# Reshaping a nanobody against a DUF1844 protein

The target is a DUF1844 domain-containing protein from the Bacteroidota/Chlorobiota group, and the sequence shown may be one domain of it. The site is mostly helical, mixing hydrophobic side chains with glutamines and charged residues, and it extends onto neighbouring loops.

Target sequence: MEHNTNEILFLQLVMQNQQIAIMSMGKLKHPVTDKIERNLELAKISIDTLDMLKVKTKGNLSEYEEKFLDEVIRELKLNYVEEVNKDQGKGEKEMGEKENNEEKKEEK

Starting nanobody (VHH): QLQLVESGGGLVQAGGSLRLSCTASGSVGFMGWFRQGPGKEREFVAVINWFLGSTFYVDSVKGRFTISRDNAKNTLYLQMNSLKSEDTAVYYCAALAAYPFTPMYWGKGTRVTVSS

Modelled complex:
Amino acid sequence: MEHNTNEILFLQLVMQNQQIAIMSMGKLKHPVTDKIERNLELAKISIDTLDMLKVKTKGNLSEYEEKFLDEVIRELKLNYVEEVNKDQGKGEKEMGEKENNEEKKEEK
Amino acid sequence: QLQLVESGGGLVQAGGSLRLSCTASGSVGFMGWFRQGPGKEREFVAVINWFLGSTFYVDSVKGRFTISRDNAKNTLYLQMNSLKSEDTAVYYCAALAAYPFTPMYWGKGTRVTVSS
């Protein structure tokens, strides 16, 4: 009975951290500013936080909680590697495009 | 303030199908379904990562239920096939907004009744 409430809160916590990582990888617009904000350092911190959560909760998760957390971590790490690879191949061009987009928004 | 509006519930015979819908008023990162059967606690059913498209289901519905999304309509779906009496519940849409540190948002629920 209390397990269902805790399970919902745990899934929510995991999803909240995944949202930070996804938004920080530039894959989601901020719901208030309506801007894509990219910060791969923050994305990595969010992923590391989920890894820490897995360590600290070991032996105390239900089968569903553990499977969900594991799948989230795996997915985020795959996407993070993709984003790091894009930066190595796009560097200066990506920075220039972001600056141009901000200038257009301000002009309007 | 993310608002969620469900629809599609109803009365259906065992073995039948229903499709639930949930429209969100803003940007989401996850959307999913929970359900609460008579005299039971609310339980997880399925979730979809809005951007990545990946899905996760509780074991009891795997192979029978399919969660999906329509990005253009900002709408979540749950296709429920091979319905059983134990699937009778109020089904709640749930979403996590794209903005971090916001609460999970819940719809008002849509009732599904599976008769024999």

All structures here are predicted, and every change in binding is a computational model's assessment of them, not a measurement. Mutations are always in the binder, and numbering runs sequentially along each chain instead of following an antibody scheme.

## V47Y + F56L

Binder Val47 touches target Phe68, while binder Phe56 lies against target Lys67, Phe68 and Glu71. What happens if the first grows to tyrosine and the second shrinks to leucine?

Predicted binding stays about the same, so the starting design remains the current lead. Tyr47 keeps the Phe68 contact, reaches target Met15 and hydrogen-bonds to target Gln18, but Leu56 retains only Phe68. Gains and losses may cancel.

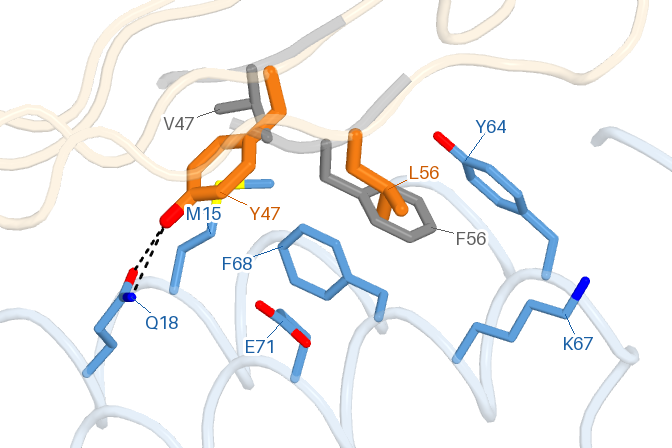
V47Y + F56L beside target Met15, Gln18 and Phe68, with old side chains gray, new ones orange and target residues blue. Dashes in these pictures mark polar contacts in a single prediction; some don't hold up in repeat predictions, and the text doesn't count them.

## F56W + Y99W

Binder Phe56 covers the patch around target Phe68, and binder Tyr99 meets His30 and Pro31 in a target loop. How do two tryptophans fare in their place?

This candidate is predicted to bind more weakly. The model cannot place it reliably, so its contacts are unknown, though either larger ring might be hard to accommodate.

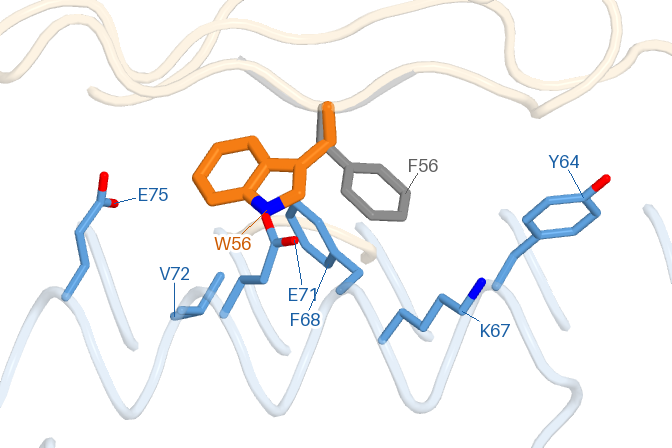
F56W laid onto the earlier design's pose, near target Tyr64, Lys67, Phe68 and Glu71.

## S27E + L96N

Binder Ser27 has no consistent partner, whereas binder Leu96 rests against target Met15, Gln16 and Gln19. What follows when they become glutamate and asparagine?

The modelled interaction gets much weaker, with no dependable arrangement to inspect. Lost leucine packing is a plausible cause, but the added charge could also contribute.

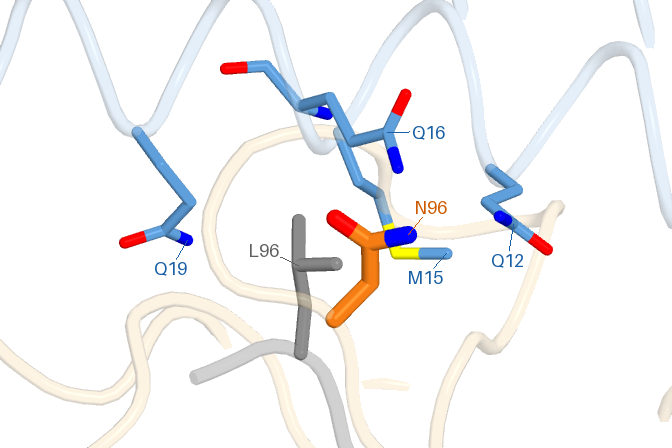
L96N superimposed on the earlier pose, with target Met15, Gln16 and Gln19.

## M104F

Binder Met104 lies against target Gln12. What does phenylalanine do here?

Predicted binding is far weaker, and the candidate's placement is uncertain. In these surroundings, a rigid ring may not fit where flexible methionine does.

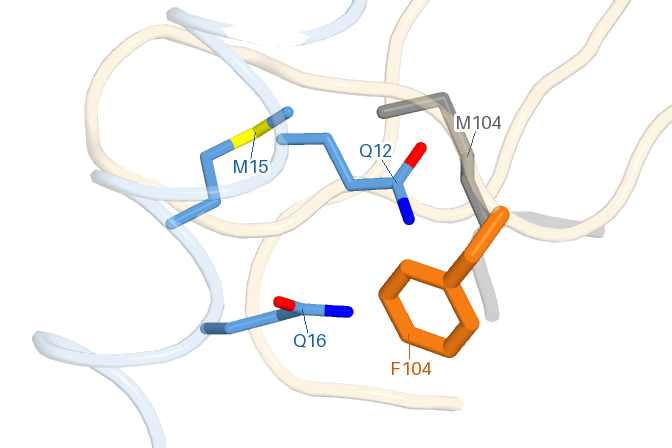
M104F overlaid on the earlier pose, beside target Gln12, Met15 and Gln16.

## P100Y + M104H

Binder Pro100 contacts target Ile20 and Met23, and binder Met104 contacts target Gln12. What if they become tyrosine and histidine?

The pair is predicted to bind much more weakly. No trustworthy complex emerges to explain why. Replacing proline could reshape the binder's loop, and histidine puts a polar ring where a nonpolar chain sat.

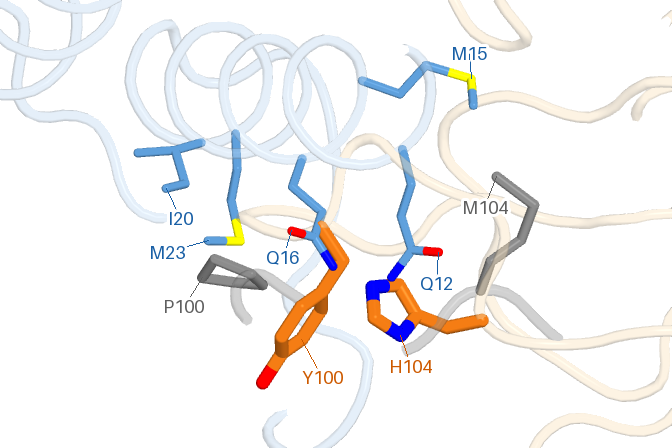
P100Y + M104H laid onto the earlier pose, near target Gln12, Ile20 and Met23.

## F30N

Binder Phe30 presses against target Met15, Gln18 and Gln19. How does a small, polar asparagine compare?

The modelled interaction gets much stronger, and this candidate becomes the current lead. Asn30 still touches target Met15 and now hydrogen-bonds to target Gln18. An amide can both donate and accept hydrogen bonds, which probably suits this glutamine-rich surface better than a bulky hydrophobic ring does.

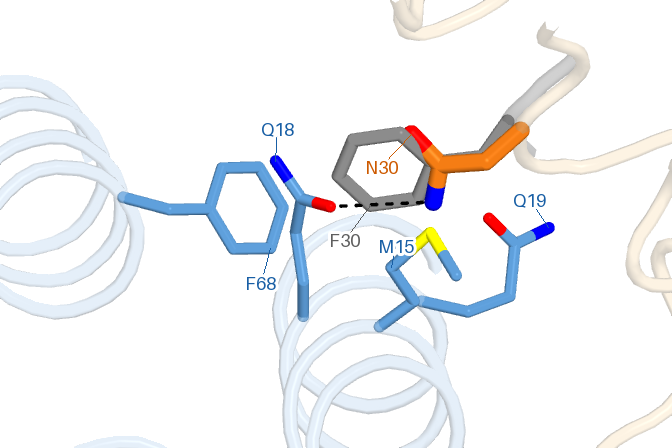
F30N among target Met15, Gln18, Gln19 and Phe68.

## N49W + F51E

In the current lead, binder Asn49 only grazes target Gln18 and Ile22, and binder Phe51 just reaches the same isoleucine. What comes of tryptophan at 49 and glutamate at 51?

Predicted binding weakens sharply, and the model settles on no clear complex. Tryptophan may crowd the interface, or glutamate may sit poorly beside hydrophobic target side chains.

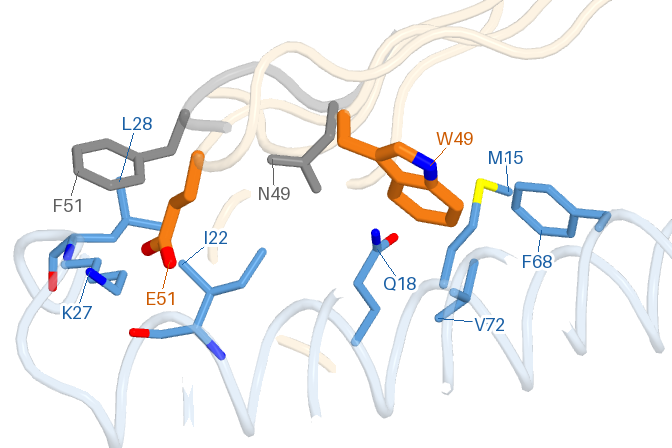
N49W + F51E overlaid on the earlier pose, with target Gln18, Ile22, Lys27 and Leu28.

## F51I + F101V

Binder Phe51 skims target Ile22, and binder Phe101 leans on target Ile20. What if both rings give way to branched side chains, isoleucine and valine?

This candidate is predicted to bind more tightly, and both mutations join the current lead. Ile51 nestles against target Ile22 and Lys27, while Val101 meets target Gln16 as well as Ile20. Compact side chains may fit closer to the helix, although neither mutation can take the credit alone.

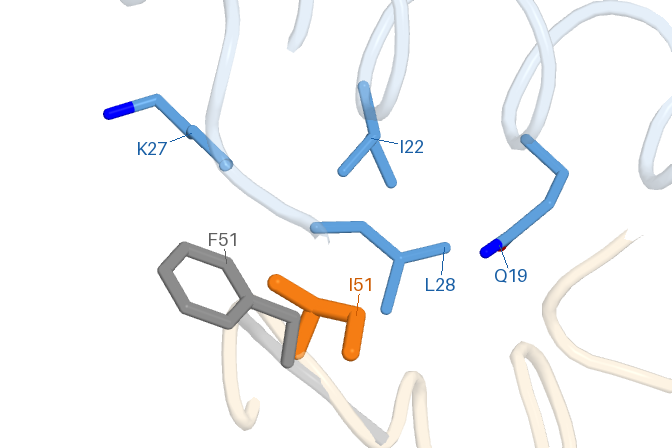
F51I beside target Gln19, Ile22, Lys27 and Leu28.

## F56D + V101M

Binder Phe56 now spans target Tyr64, Lys67, Phe68 and Glu71, and binder Val101 touches target Gln16 and Ile20. How do aspartate and methionine serve in their places?

The modelled interaction becomes far weaker, leaving no reliable contacts to read. Aspartate removes an aromatic surface and would bring negative charge near target Glu71, a likely penalty, but methionine may share the blame.

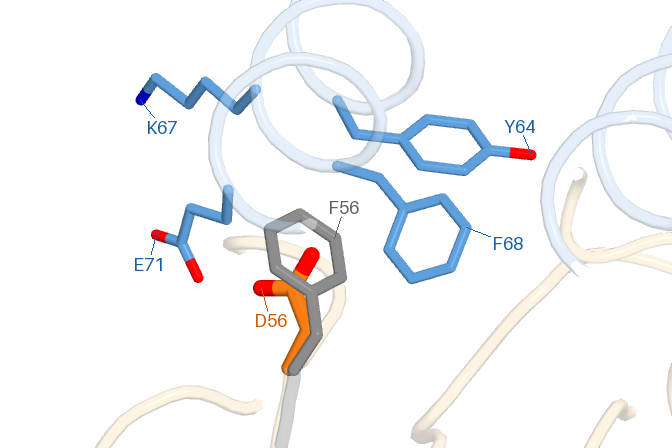
F56D superimposed on the earlier pose, near target Tyr64, Lys67, Phe68 and Glu71.

## F56R + T102H

Binder Phe56 sits on that same patch, and binder Thr102 makes a backbone hydrogen bond with target Gln16. What do arginine at 56 and histidine at 102 bring?

The candidate is predicted to bind more weakly. Arg56 touches target Phe68, Glu71 and Val72, hydrogen-bonds to the Glu71 backbone and forms a salt bridge with target Glu75. However, it leaves target Tyr64, and His102 only brushes Gln16. The new polar contacts apparently do not repay what is lost.

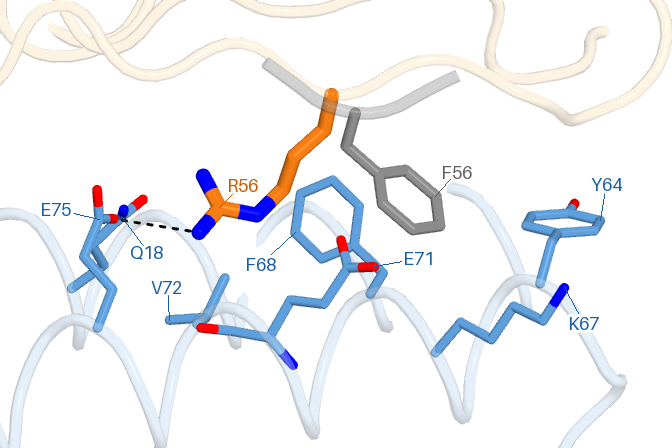
F56R with target Tyr64, Phe68, Glu71, Val72 and Glu75.

## G29L + P103G

Binder Gly29 lightly touches target Gln19, as binder Pro103 does target Gln12 and Gln16. What happens with leucine at 29 and glycine at 103?

Binding is predicted to be much weaker. Leu29 rests on Gln19, but binder Ile51 loses target Lys27, and binder Val101 and Thr102 lose their packing and hydrogen bond with target Gln16. Glycine and proline strongly influence backbone shape, so either mutation may shift the binding loops.

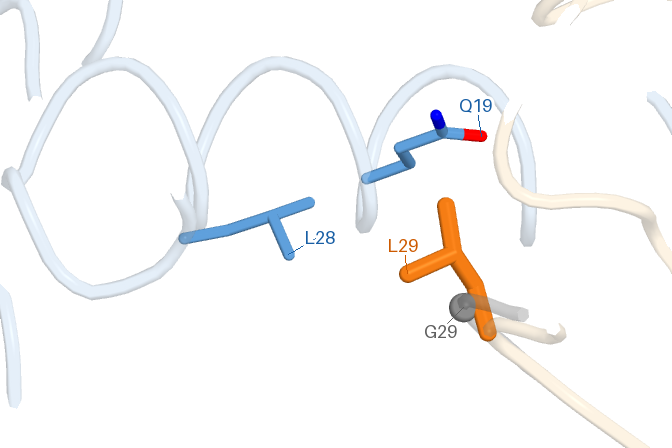
G29L near target Gln19 and Leu28.

## P103Y + M104F

Binder Pro103 skims target Gln12 and Gln16, while binder Met104 lies against Gln12 and makes a backbone hydrogen bond to it. How do tyrosine and phenylalanine fare together?

The modelled interaction gets stronger, making this the current lead. Tyr103 remains peripheral, but Phe104 keeps the hydrogen bond and spreads across target Ile8, Leu11, Gln12 and Met15, a largely hydrophobic helix face.

M104F alone greatly weakens predicted binding in the starting design, so context matters. Removing Pro103 may let the ring settle, or the mutations already carried forward may make room for it.

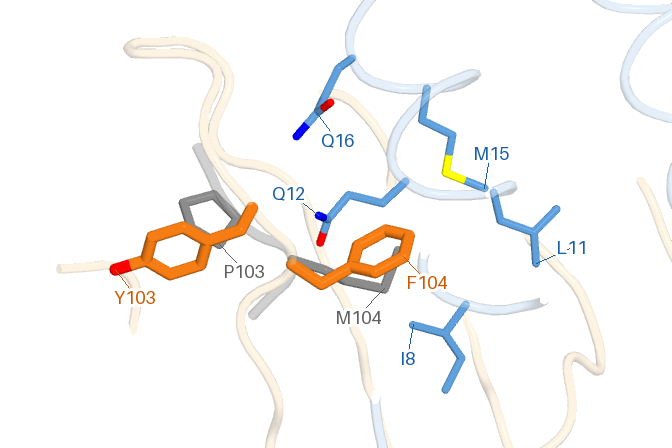
P103Y + M104F along target Ile8, Leu11, Gln12, Met15 and Gln16.

## L52H

Binder Leu52 touches both Ile22 and Glu75 of the target. How does histidine suit this mixed environment?

Predicted binding becomes much weaker. His52 contacts and hydrogen-bonds to Glu75 but gives up Ile22. Although other hydrogen bonds appear, binder Ser54 loses its own to target Glu75, and binder Asp59 loses its salt bridge with target Lys67. Leucine's nonpolar bridge between target helices seems hard to replace.

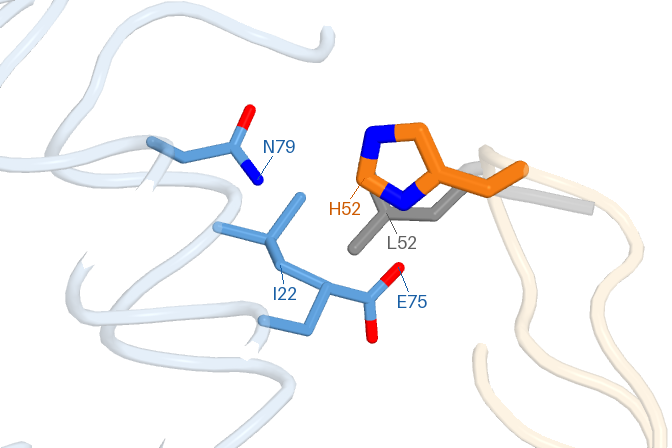
L52H beside target Ile22, Glu75 and Asn79.

## L52D

And what if binder Leu52, between target Ile22 and Glu75, becomes aspartate?

Here too the modelled interaction gets far weaker. Asp52 finds no lasting contact, and binder Val58 loses target Tyr64, despite new contacts elsewhere with target Gln19. Repulsion from Glu75 may contribute, but both replacements at 52 lose Ile22, suggesting that hydrophobic packing is the common need.

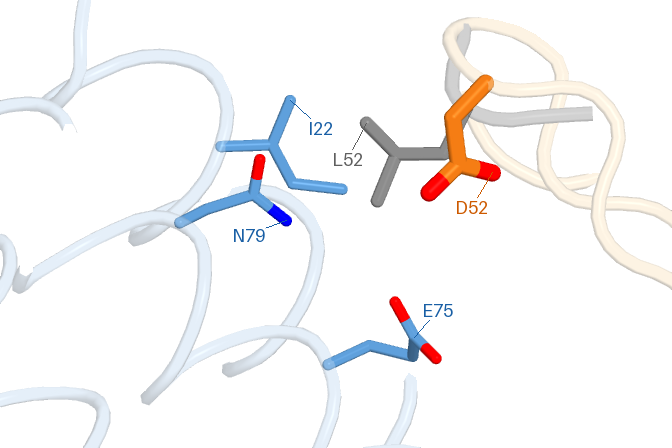
L52D with target Ile22, Glu75 and Asn79.

## N49R + F56L

Binder Asn49 grazes target Gln18 and Ile22, and binder Phe56 covers target Tyr64, Lys67, Phe68 and Glu71. What is the net effect of arginine and leucine?

This candidate is predicted to bind more weakly. Arg49 touches target Gln18 and Val72 and forms salt bridges with target Glu71 and Glu75, while Leu56 holds only Phe68. Salt bridges must repay the cost of taking charges out of water, and these may leave too little to offset the lost ring.

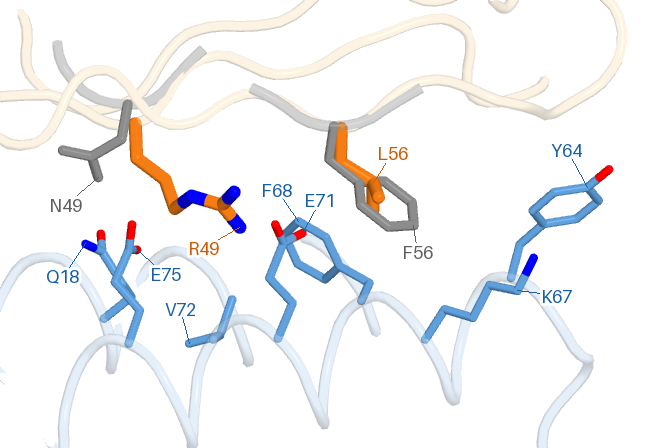
N49R + F56L among target Gln18, Phe68, Glu71, Val72 and Glu75.

## Y103G

Binder Tyr103 makes only glancing contact with target Gln12 and Gln16. What happens when glycine removes its side chain?

Predicted binding is essentially unchanged, and the current lead keeps tyrosine. Gly103 brushes the same residues, so the tyrosine ring probably does not explain the gain from P103Y + M104F. This also casts suspicion on G29L in G29L + P103G, though the backgrounds differ.

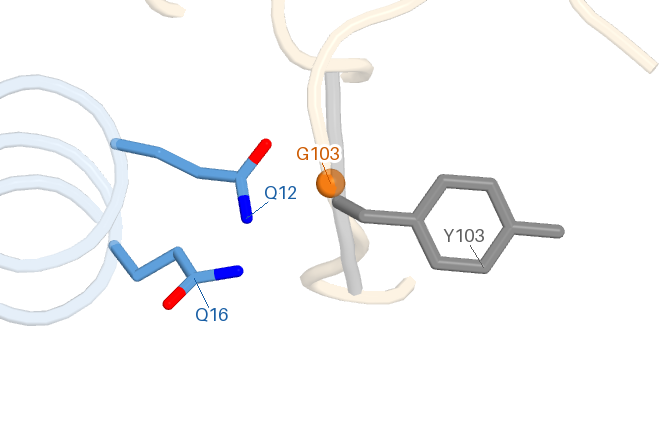
Y103G near target Gln12 and Gln16.

## P100N + V101P

Binder Pro100 by now has no stable partner, while binder Val101 meets target Gln16, Gln19 and Ile20. What if asparagine takes position 100 and proline moves to 101?

The modelled interaction holds about level, and the current lead stays. Asn100 finds no partner either, and Pro101 retains only Gln19. The contacts do not explain why the reduced packing costs so little.

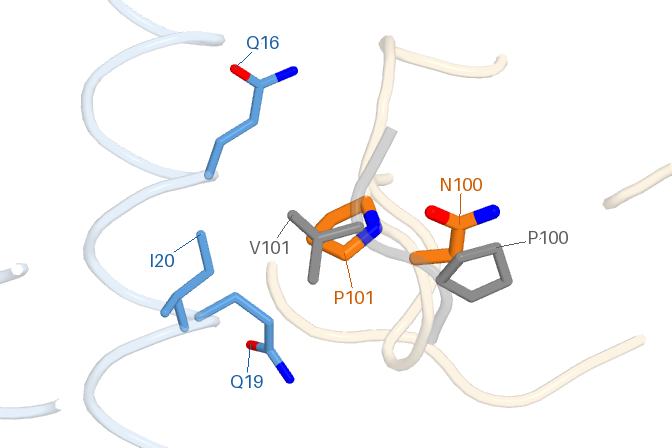
P100N + V101P beside target Gln16, Gln19 and Ile20.

## A97N + T102K

Binder Ala97 just reaches target Gln19, and binder Thr102 has its backbone hydrogen bond to target Gln16. How do asparagine and lysine compare?

The candidate is predicted to bind about as tightly and is not carried forward. Both contacts persist. A bond made through the backbone can plausibly survive a new side chain, provided the loop keeps its shape.

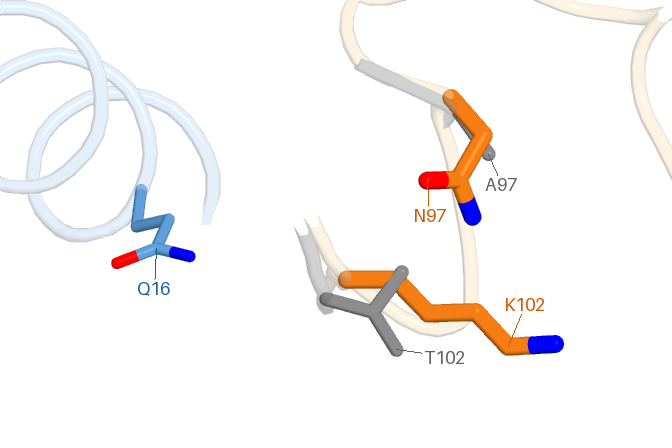
A97N + T102K with target Gln16.

## The resulting design and what the target wants

The best design overall carries F30N + F51I + F101V + P103Y + M104F. It is predicted to bind much more tightly than the start, and its interface is modelled with confidence.

Final sequence: QLQLVESGGGLVQAGGSLRLSCTASGSVGNMGWFRQGPGKEREFVAVINWILGSTFYVDSVKGRFTISRDNAKNTLYLQMNSLKSEDTAVYYCAALAAYPVTYFYWGKGTRVTVSS

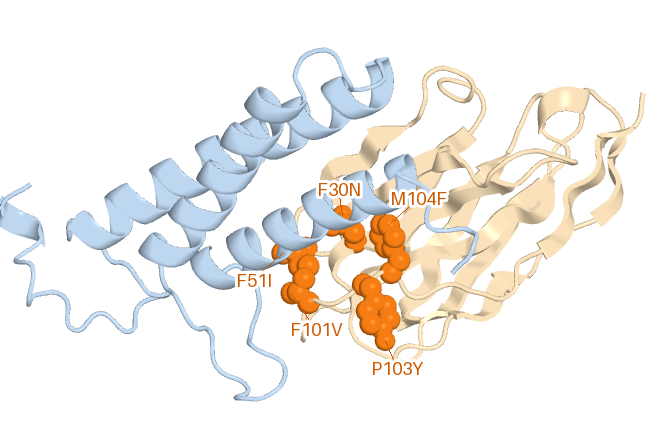
The whole final complex, with the target pale blue, the binder pale orange and side chains that differ from the start as orange spheres.

The predictions favor a small polar side chain at binder position 30, where asparagine pairs with target Gln18, and leucine at 52, spanning target Ile22 and Glu75. Single mutations support both choices. Paired mutations suggest keeping Phe56 on the patch around target Tyr64 and Phe68, and Leu96 against target Met15 and Gln16. They also favor compact hydrophobic residues at binder positions 51 and 101. Phenylalanine at 104 appears to suit the helix face from target Ile8 to Met15, but its benefit is seen only alongside the other retained mutations.

Binder positions 97, 100, 102 and 103 look more permissive, each accepting some replacement in the final background. The predictions disfavor histidine or aspartate at 52 and, less certainly, charge or extra bulk at 56 and large side chains at 29 and 49. Across this site, they favor adding a hydrogen bond or salt bridge only where the hydrophobic packing around it survives.